How does a small protein hold on to a surface where oily side chains sit among negatively charged ones? It must cover the nonpolar patches while leaving each acidic group with water or a polar partner. That is the problem posed by this site on a DUF1284 domain-containing protein from Alphaproteobacteria.

Target sequence: MTVRLRGHHLLCMLTFVGEGYTADFVANYRRVAARLTEGETIEIVDGPDDLCQPLTHSETAHCFRDSVLERDRKAKDAVAQLLSRPVATGTVITPDATLLARLRAAFATGSVRSACHDCEWSSLCDGIAAEGYGGALVNPPAA

Starting minibinder: SARKRLMDILSRVILLKVRGDYEGFLRAARRNLRFARRHAPRDAYRAKRRAVRALERGDLEAYDEHFIEFFEALYRAGVIIPN

Predicted structure:
């Protein structure tokens, strides 16, 4: 089984603390966070992904906006540079302790955050990262 | 913008809750409520008011329920936009 994530959700998952747009969105995100914490692999997708699923049936679901697609591109490019490997549609990534630590370290310095500059949640993500990801719900698998 | 400021204040409320700083959390939640009165849809403001009242009596479960209602009202009104 594989969690389907769009590009910028590789970054958003790092600071997820259980807040979101609706009860159904939060409940789904918590289930996905548990799957990622258990080490389920990630497949990079374009457009709506497993996090967006509770919202995609609504005409106010903005997963298809050009600005969101551009954020995906920026995130994929930044993570690809960090990891020295391609990150494109169909790329499979294992969210192990090493990957999460590398992503979180880079995220905390701002080096992978060009996708976050226009994000409404940017201030929350800054704070969570600055304090060492306390409350984050995506964690390394248990040893 | 008022939307950006609302989101910055909201982000501060969430961070203080995560941190476990109850006094700071309550102070920030009250500031968010005052800002929401001026700038948020009426049903969002009412949900946030119920959340703050719950927090003032120490009822964190009721706070969480009403806080979700606040987010849902903002989402329905298009004030916050999914990534």
């Amino acid at each position: 089984m594989t969690v389907r994530l769009r590009g910028h959700h590789l970054l958003c998952m790092l600071t997820f603390v259980g807040e979101g747009y609706t009860a159904d969105f939060v409940a789904n995100y918590r289930r996905v966070a548990a799957r990622l914490t258990e080490g389920e692999t990630i497949e990079i997708v374009d457009g709506p992904d497993d996090l967006c699923q509770p919202l995609t049936h609504s005409e106010t679901a903005h997963c298809f906006r050009d600005s969101v697609l551009e954020r995906d591109r920026k995130a994929k490019d930044a993570v690809a540079q960090l990891l020295s490997r391609p990150v494109a549609t169909g790329t499979v990534i294992t969210p192990d302790a090493t990957l999460l630590a590398r992503l979180r370290a880079a995220f905390a310095t701002g080096s992978v955050r060009s996708a976050c500059h226009d994000c409404e949640w940017s201030s929350l993500c800054d704070g969570i990262a600055a304090e060492g990801y306390g409350g984050a719900l995506v964690n390394p698998p248990a040893a | 913008s008022a939307r950006k400021r609302l989101m910055d204040i909201l982000s501060r409320v969430i961070l203080l809750k995560v941190r476990g700083d109850y006094e700071g959390f309550l102070r920030a939640a009250r500031r968010n409520l005052r800002f929401a009165r001026r700038h948020a849809p009426r049903d969002a403001y009412r949900a946030k008011r119920r959340a703050v009242r719950a927090l003032e009596r120490g009822d964190l479960e009721a706070y969480d329920e009403h806080f979700i209602e606040f987010f849902e009202a903002l989402y329905r009104a298009g004030v916050i936009i999914p990534n």

The 83-residue binder meets the target through helix 1, helix 4 and its C-terminal loop. Each mutant is compared with the baseline, the best design so far. All structures, and all judgments of whether binding rises, falls or holds, are computed rather than measured.

What does K4M do in binder helix 1? It is predicted to be harmless, with no gain either, so the baseline stays. Lysine only grazes target S123, and methionine finds no lasting partner, suggesting that this position contributes little.

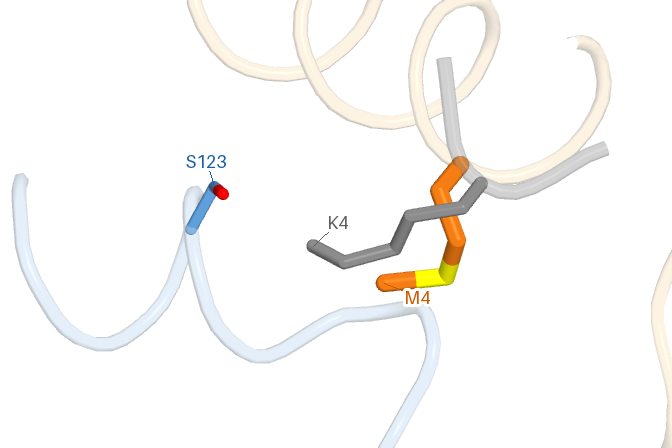
K4M beside target S123, with the old side chain gray, the new one orange and the target residue blue. These views use one predicted model apiece and draw its polar contacts as dashes; only those that persist from model to model count as bonds in the text.

What about S11N, farther along that helix? This mutation is predicted to boost binding and joins the baseline. Serine rests against target S123 and L124. Asparagine hydrogen-bonds to S123 and the E120 backbone while touching W121 and L124. Its longer amide side chain probably reaches partners that serine cannot.

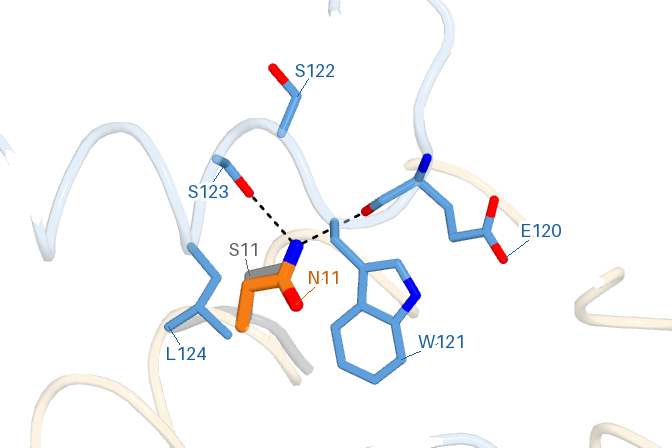
S11N with target residues E120 through L124.

How does V18W fare in helix 1? Predicted affinity is far lower, and valine stays. Both side chains touch target V17, but binder L15 loses target I128, even as binder Y75 gains target L55. The bulky indole may keep the helix from seating closely.

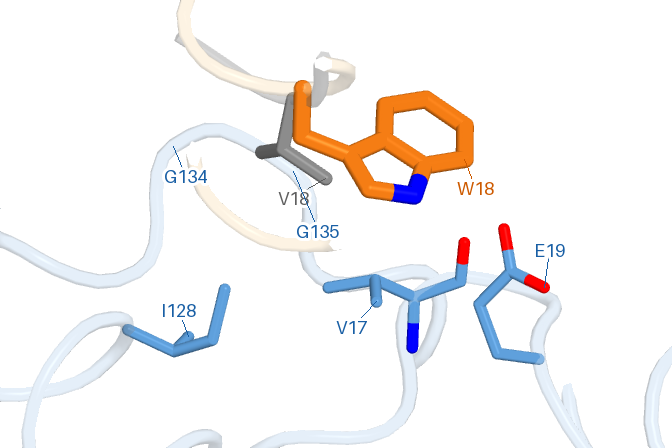
V18W among target V17, E19, I128, G134 and G135.

What happens with Y75R in helix 4? The mutant is a poorer predicted binder and is dropped. Tyrosine lies against target Y21, T22 and E59, hydrogen-bonding to E59. Arginine keeps T22 and forms a salt bridge with E59 but gives up Y21. The charge pair apparently cannot replace the ring's fit.

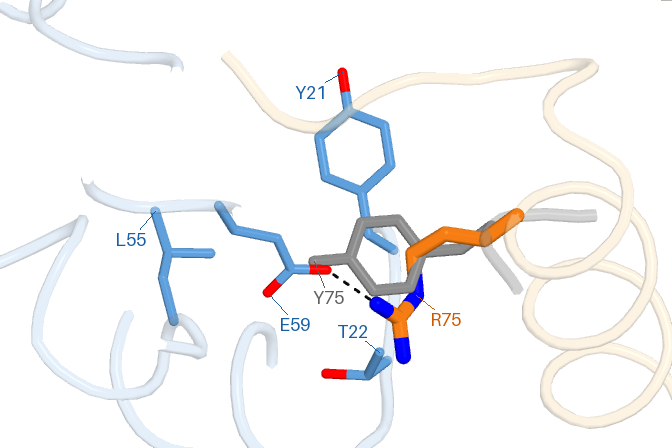
Y75R with target Y21, T22, L55 and E59.

Does F67L, also in helix 4, change anything? Predicted affinity is about the same, so the baseline stands. Phenylalanine leans on target E19, which leucine scarcely reaches. New contacts elsewhere may compensate: binder M7 meets target W121, binder F71 meets target E19, and the backbone of binder I81 hydrogen-bonds to target E120.

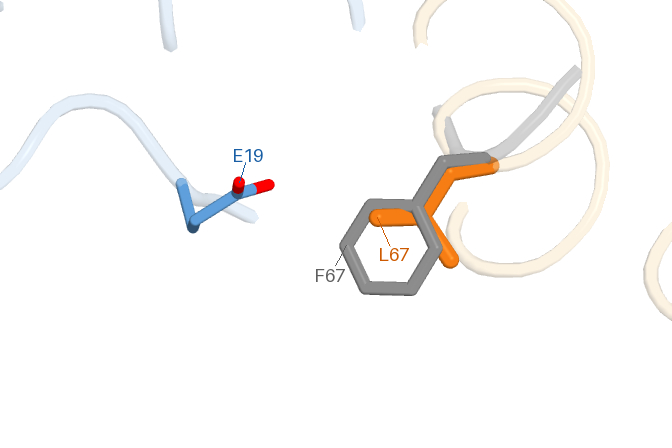
F67L beside target E19.

What comes of V18Y in helix 1? It is predicted to diminish binding and is not kept. Tyrosine preserves valine's contact with target V17, touches E19, and adds hydrogen bonds to E19 and the V17 backbone. Fitting a large ring here may cost more than those bonds return.

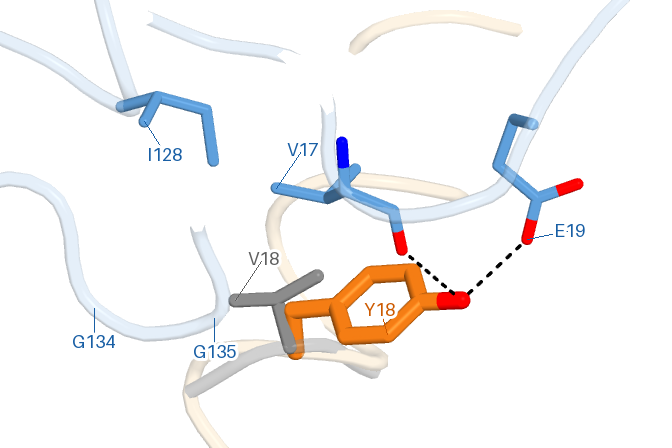
V18Y among target V17, E19, I128, G134 and G135.

How about I14A, a helical turn away? This mutant is far less likely to bind, by the model, so isoleucine remains. Alanine still touches target E19 and L124, but binder F67 loses its contact with E19. Isoleucine's bulk probably fills space and supports its neighbors in a way a methyl group cannot.

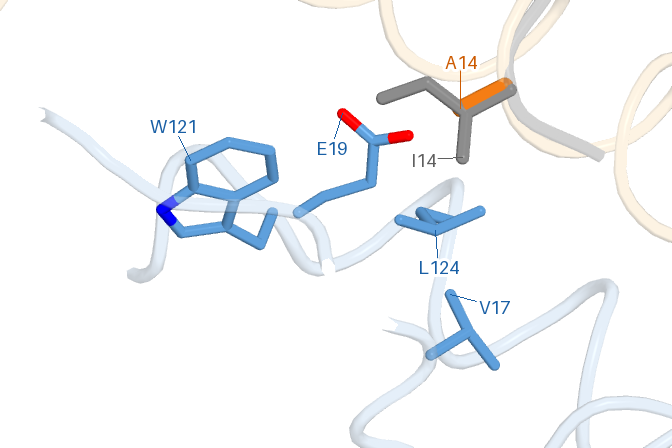
I14A with target V17, E19, W121 and L124.

What is the effect of E72V in helix 4? It is predicted to be harmful, and glutamate stays. Both residues touch target T22, and binder I81 even gains a backbone hydrogen bond to target E120, so the contacts do not explain the result. One possibility is that nonpolar, beta-branched valine suits this helical position poorly.

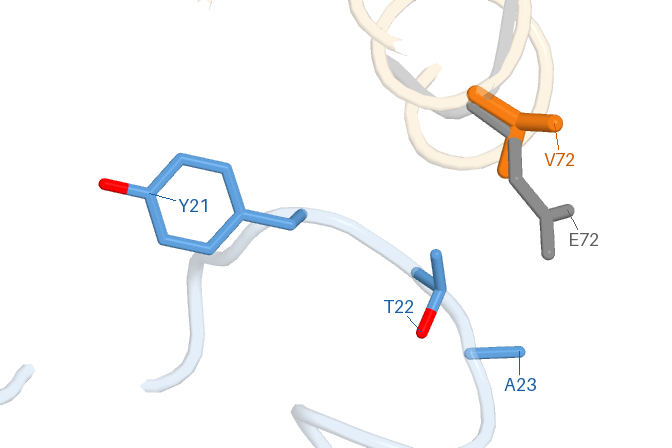
E72V beside target Y21, T22 and A23.

Where does F67H leave the design? It gives a better predicted binder, which becomes the baseline. Histidine keeps a ring against target E19 and adds a hydrogen bond to it, although binder K17 loses its salt bridge with that glutamate. A ring that donates a hydrogen bond plausibly suits a carboxylate better than phenylalanine or leucine does.

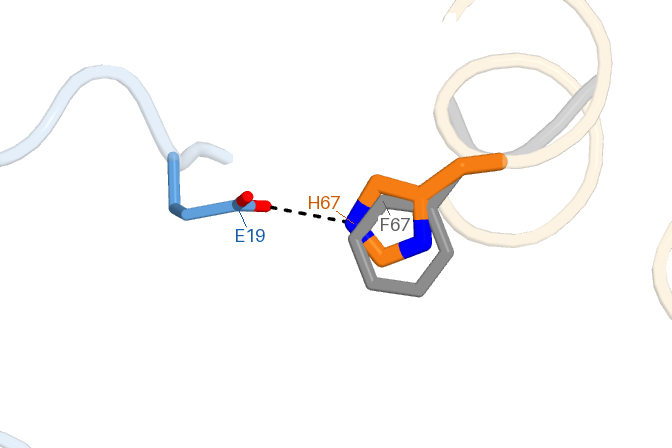
F67H beside target E19.

And F71M, a turn along helix 4? It is predicted to be helpful and is carried forward. Old and new side chains both rest against target W121, so the contacts alone give no reason. Flexible methionine may settle against the indole more easily than a rigid ring.

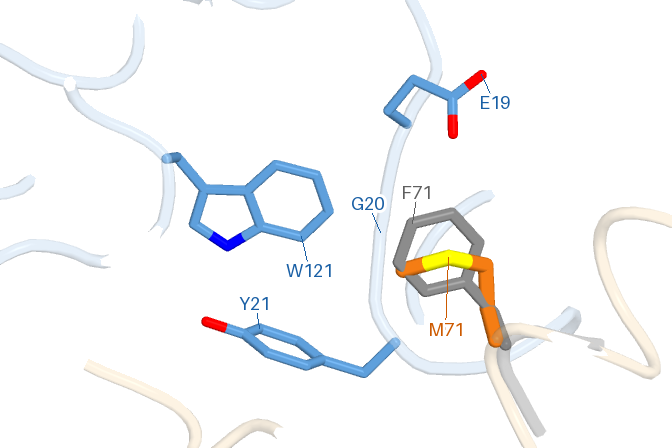
F71M with target E19, G20, Y21 and W121.

What follows from the charge reversal E72R? Predicted binding holds roughly level, and the baseline keeps glutamate. Contact with target T22 persists, while a hydrogen bond to the A23 backbone gives way to a backbone-to-backbone bond with Y21. Taken with valine's result, this suggests that a long, polar, helix-friendly residue matters more than the sign of its charge.

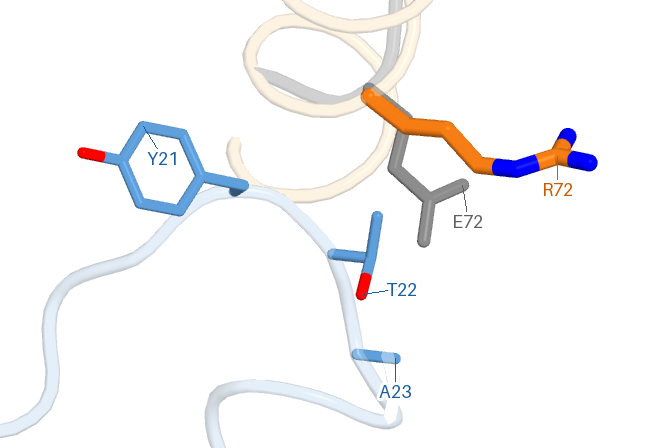
E72R beside target Y21, T22 and A23.

How does R19H in helix 1 compare? The mutant is about as likely to bind, by the model, and is not adopted. Arginine's salt bridge with target E131 becomes a simple contact, and the backbone of binder P82 gains a hydrogen bond to target H62. The bridge seems dispensable, or its loss is offset.

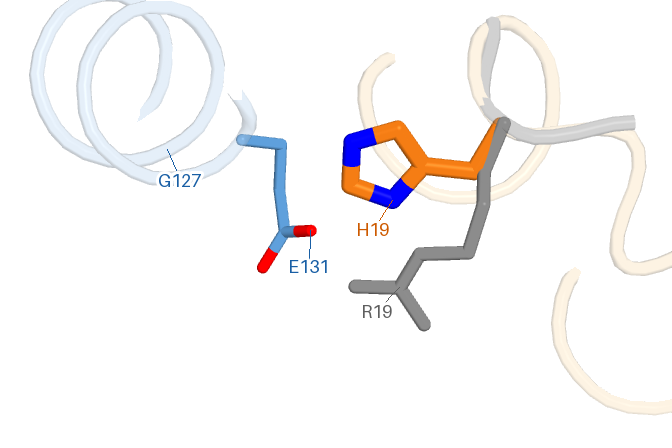
R19H with target G127 and E131.

What does V18S do? Predicted affinity is lower, so valine is retained. In this baseline it touches target V17 and I128, whereas serine only brushes I128. Binder I81 also loses its backbone hydrogen bond to target E120. With the aromatic mutants, this points to a space suited to a modest nonpolar side chain.

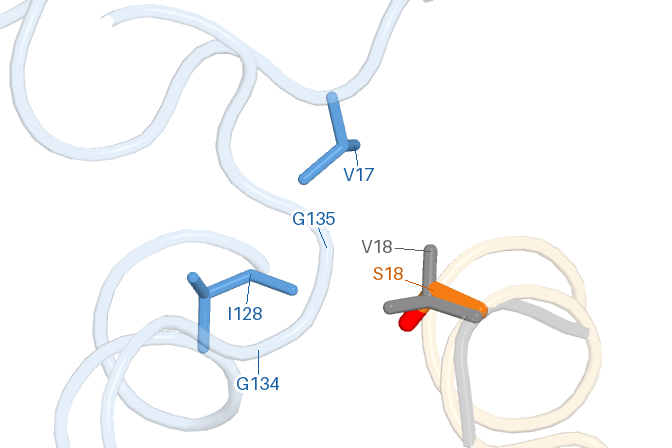
V18S among target V17, I128, G134 and G135.

What if N11S restores the starting residue in helix 1? The mutation is predicted to diminish binding, and asparagine stays. Serine touches target S123 and L124 and hydrogen-bonds to the L124 backbone, but gives up the bonds to E120 and S123 and the contact with W121. Binder I80 also parts from target E120. The amide's reach again appears to matter.

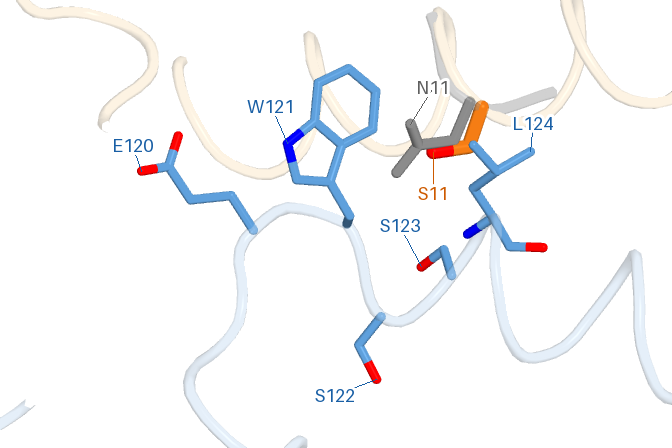
N11S with target residues E120 through L124.

How does I80V fare in the binder's C-terminal loop? It is predicted to be harmless, leaving the baseline as it is. Isoleucine spans target Y21 and E120, while the shorter valine reaches only Y21, and binder I81 loses its backbone bond to target E120. These loop contacts with E120 seem to count for little.

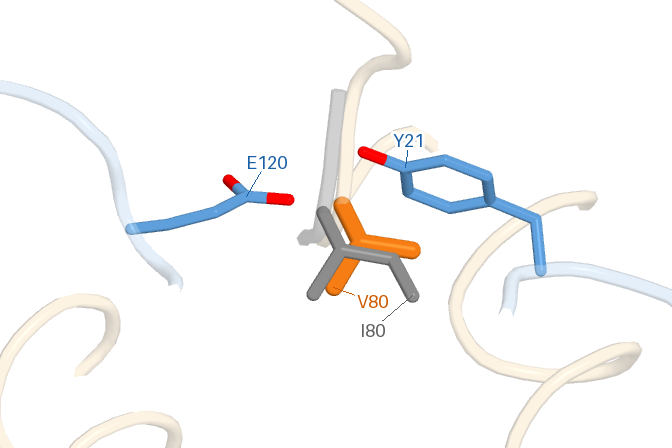
I80V with target Y21 and E120.

What about R3K, near the start of helix 1? Predicted affinity is essentially unchanged, and arginine remains. Either residue forms a salt bridge with target E120, so either positive group appears to serve.

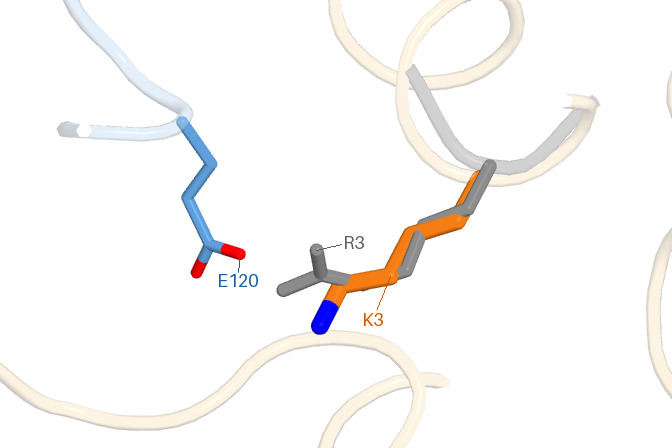
R3K beside target E120.

What happens when I80Q puts a polar residue in the loop? The mutant is a comparable predicted binder and does not replace the baseline. Glutamine leaves target E120 and only skims Y21 and R65. Binder Y75, I81 and P82 lose contacts with target L55, E120 and Y21, respectively, while binder M71 and the backbone of binder E72 engage Y21. The interface seems able to rearrange at little net cost.

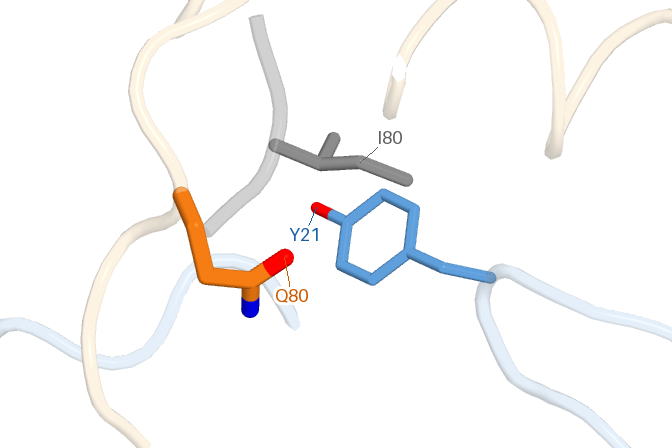
I80Q near target Y21, with the old binder laid onto the new pose.

Which design is best overall? The one carrying S11N, F67H and F71M, a far better predicted binder than the start, with a confidently modelled interface.

Its sequence: SARKRLMDILNRVILLKVRGDYEGFLRAARRNLRFARRHAPRDAYRAKRRAVRALERGDLEAYDEHHIEFMEALYRAGVIIPN

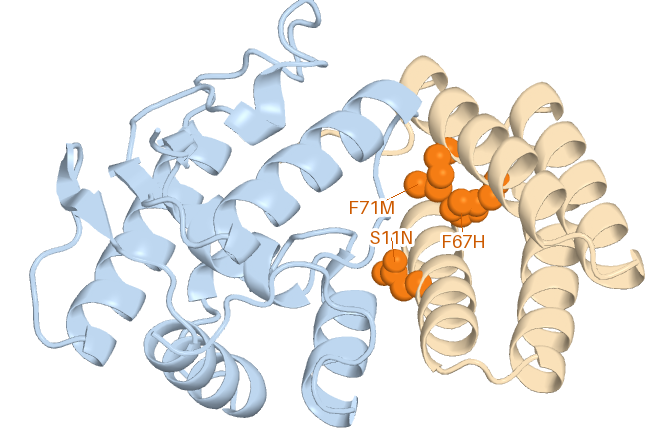
The whole final complex, with the target pale blue, the binder pale orange and the side chains changed by S11N, F67H and F71M as orange spheres.

So what does this target want from a binder? On binder helix 1, the predictions favor asparagine at 11 to hydrogen-bond with target E120 and S123, isoleucine's bulk at 14 against target E19 and L124, and compact, nonpolar valine at 18 against target V17 and I128. On helix 4, they favor histidine at 67 as a partner for target E19, methionine at 71 against target W121, a long polar residue of either charge at 72, and tyrosine at 75 over target Y21, T22 and L55. Binder positions 3, 4, 19 and 80 tolerate the substitutions tried.

The predictions weigh most heavily against alanine at 14 and tryptophan at 18. They also disfavor tyrosine or serine at 18, serine at 11, valine at 72 and arginine at 75. New polar bonds appear to pay off here only when the side chain also fits the space.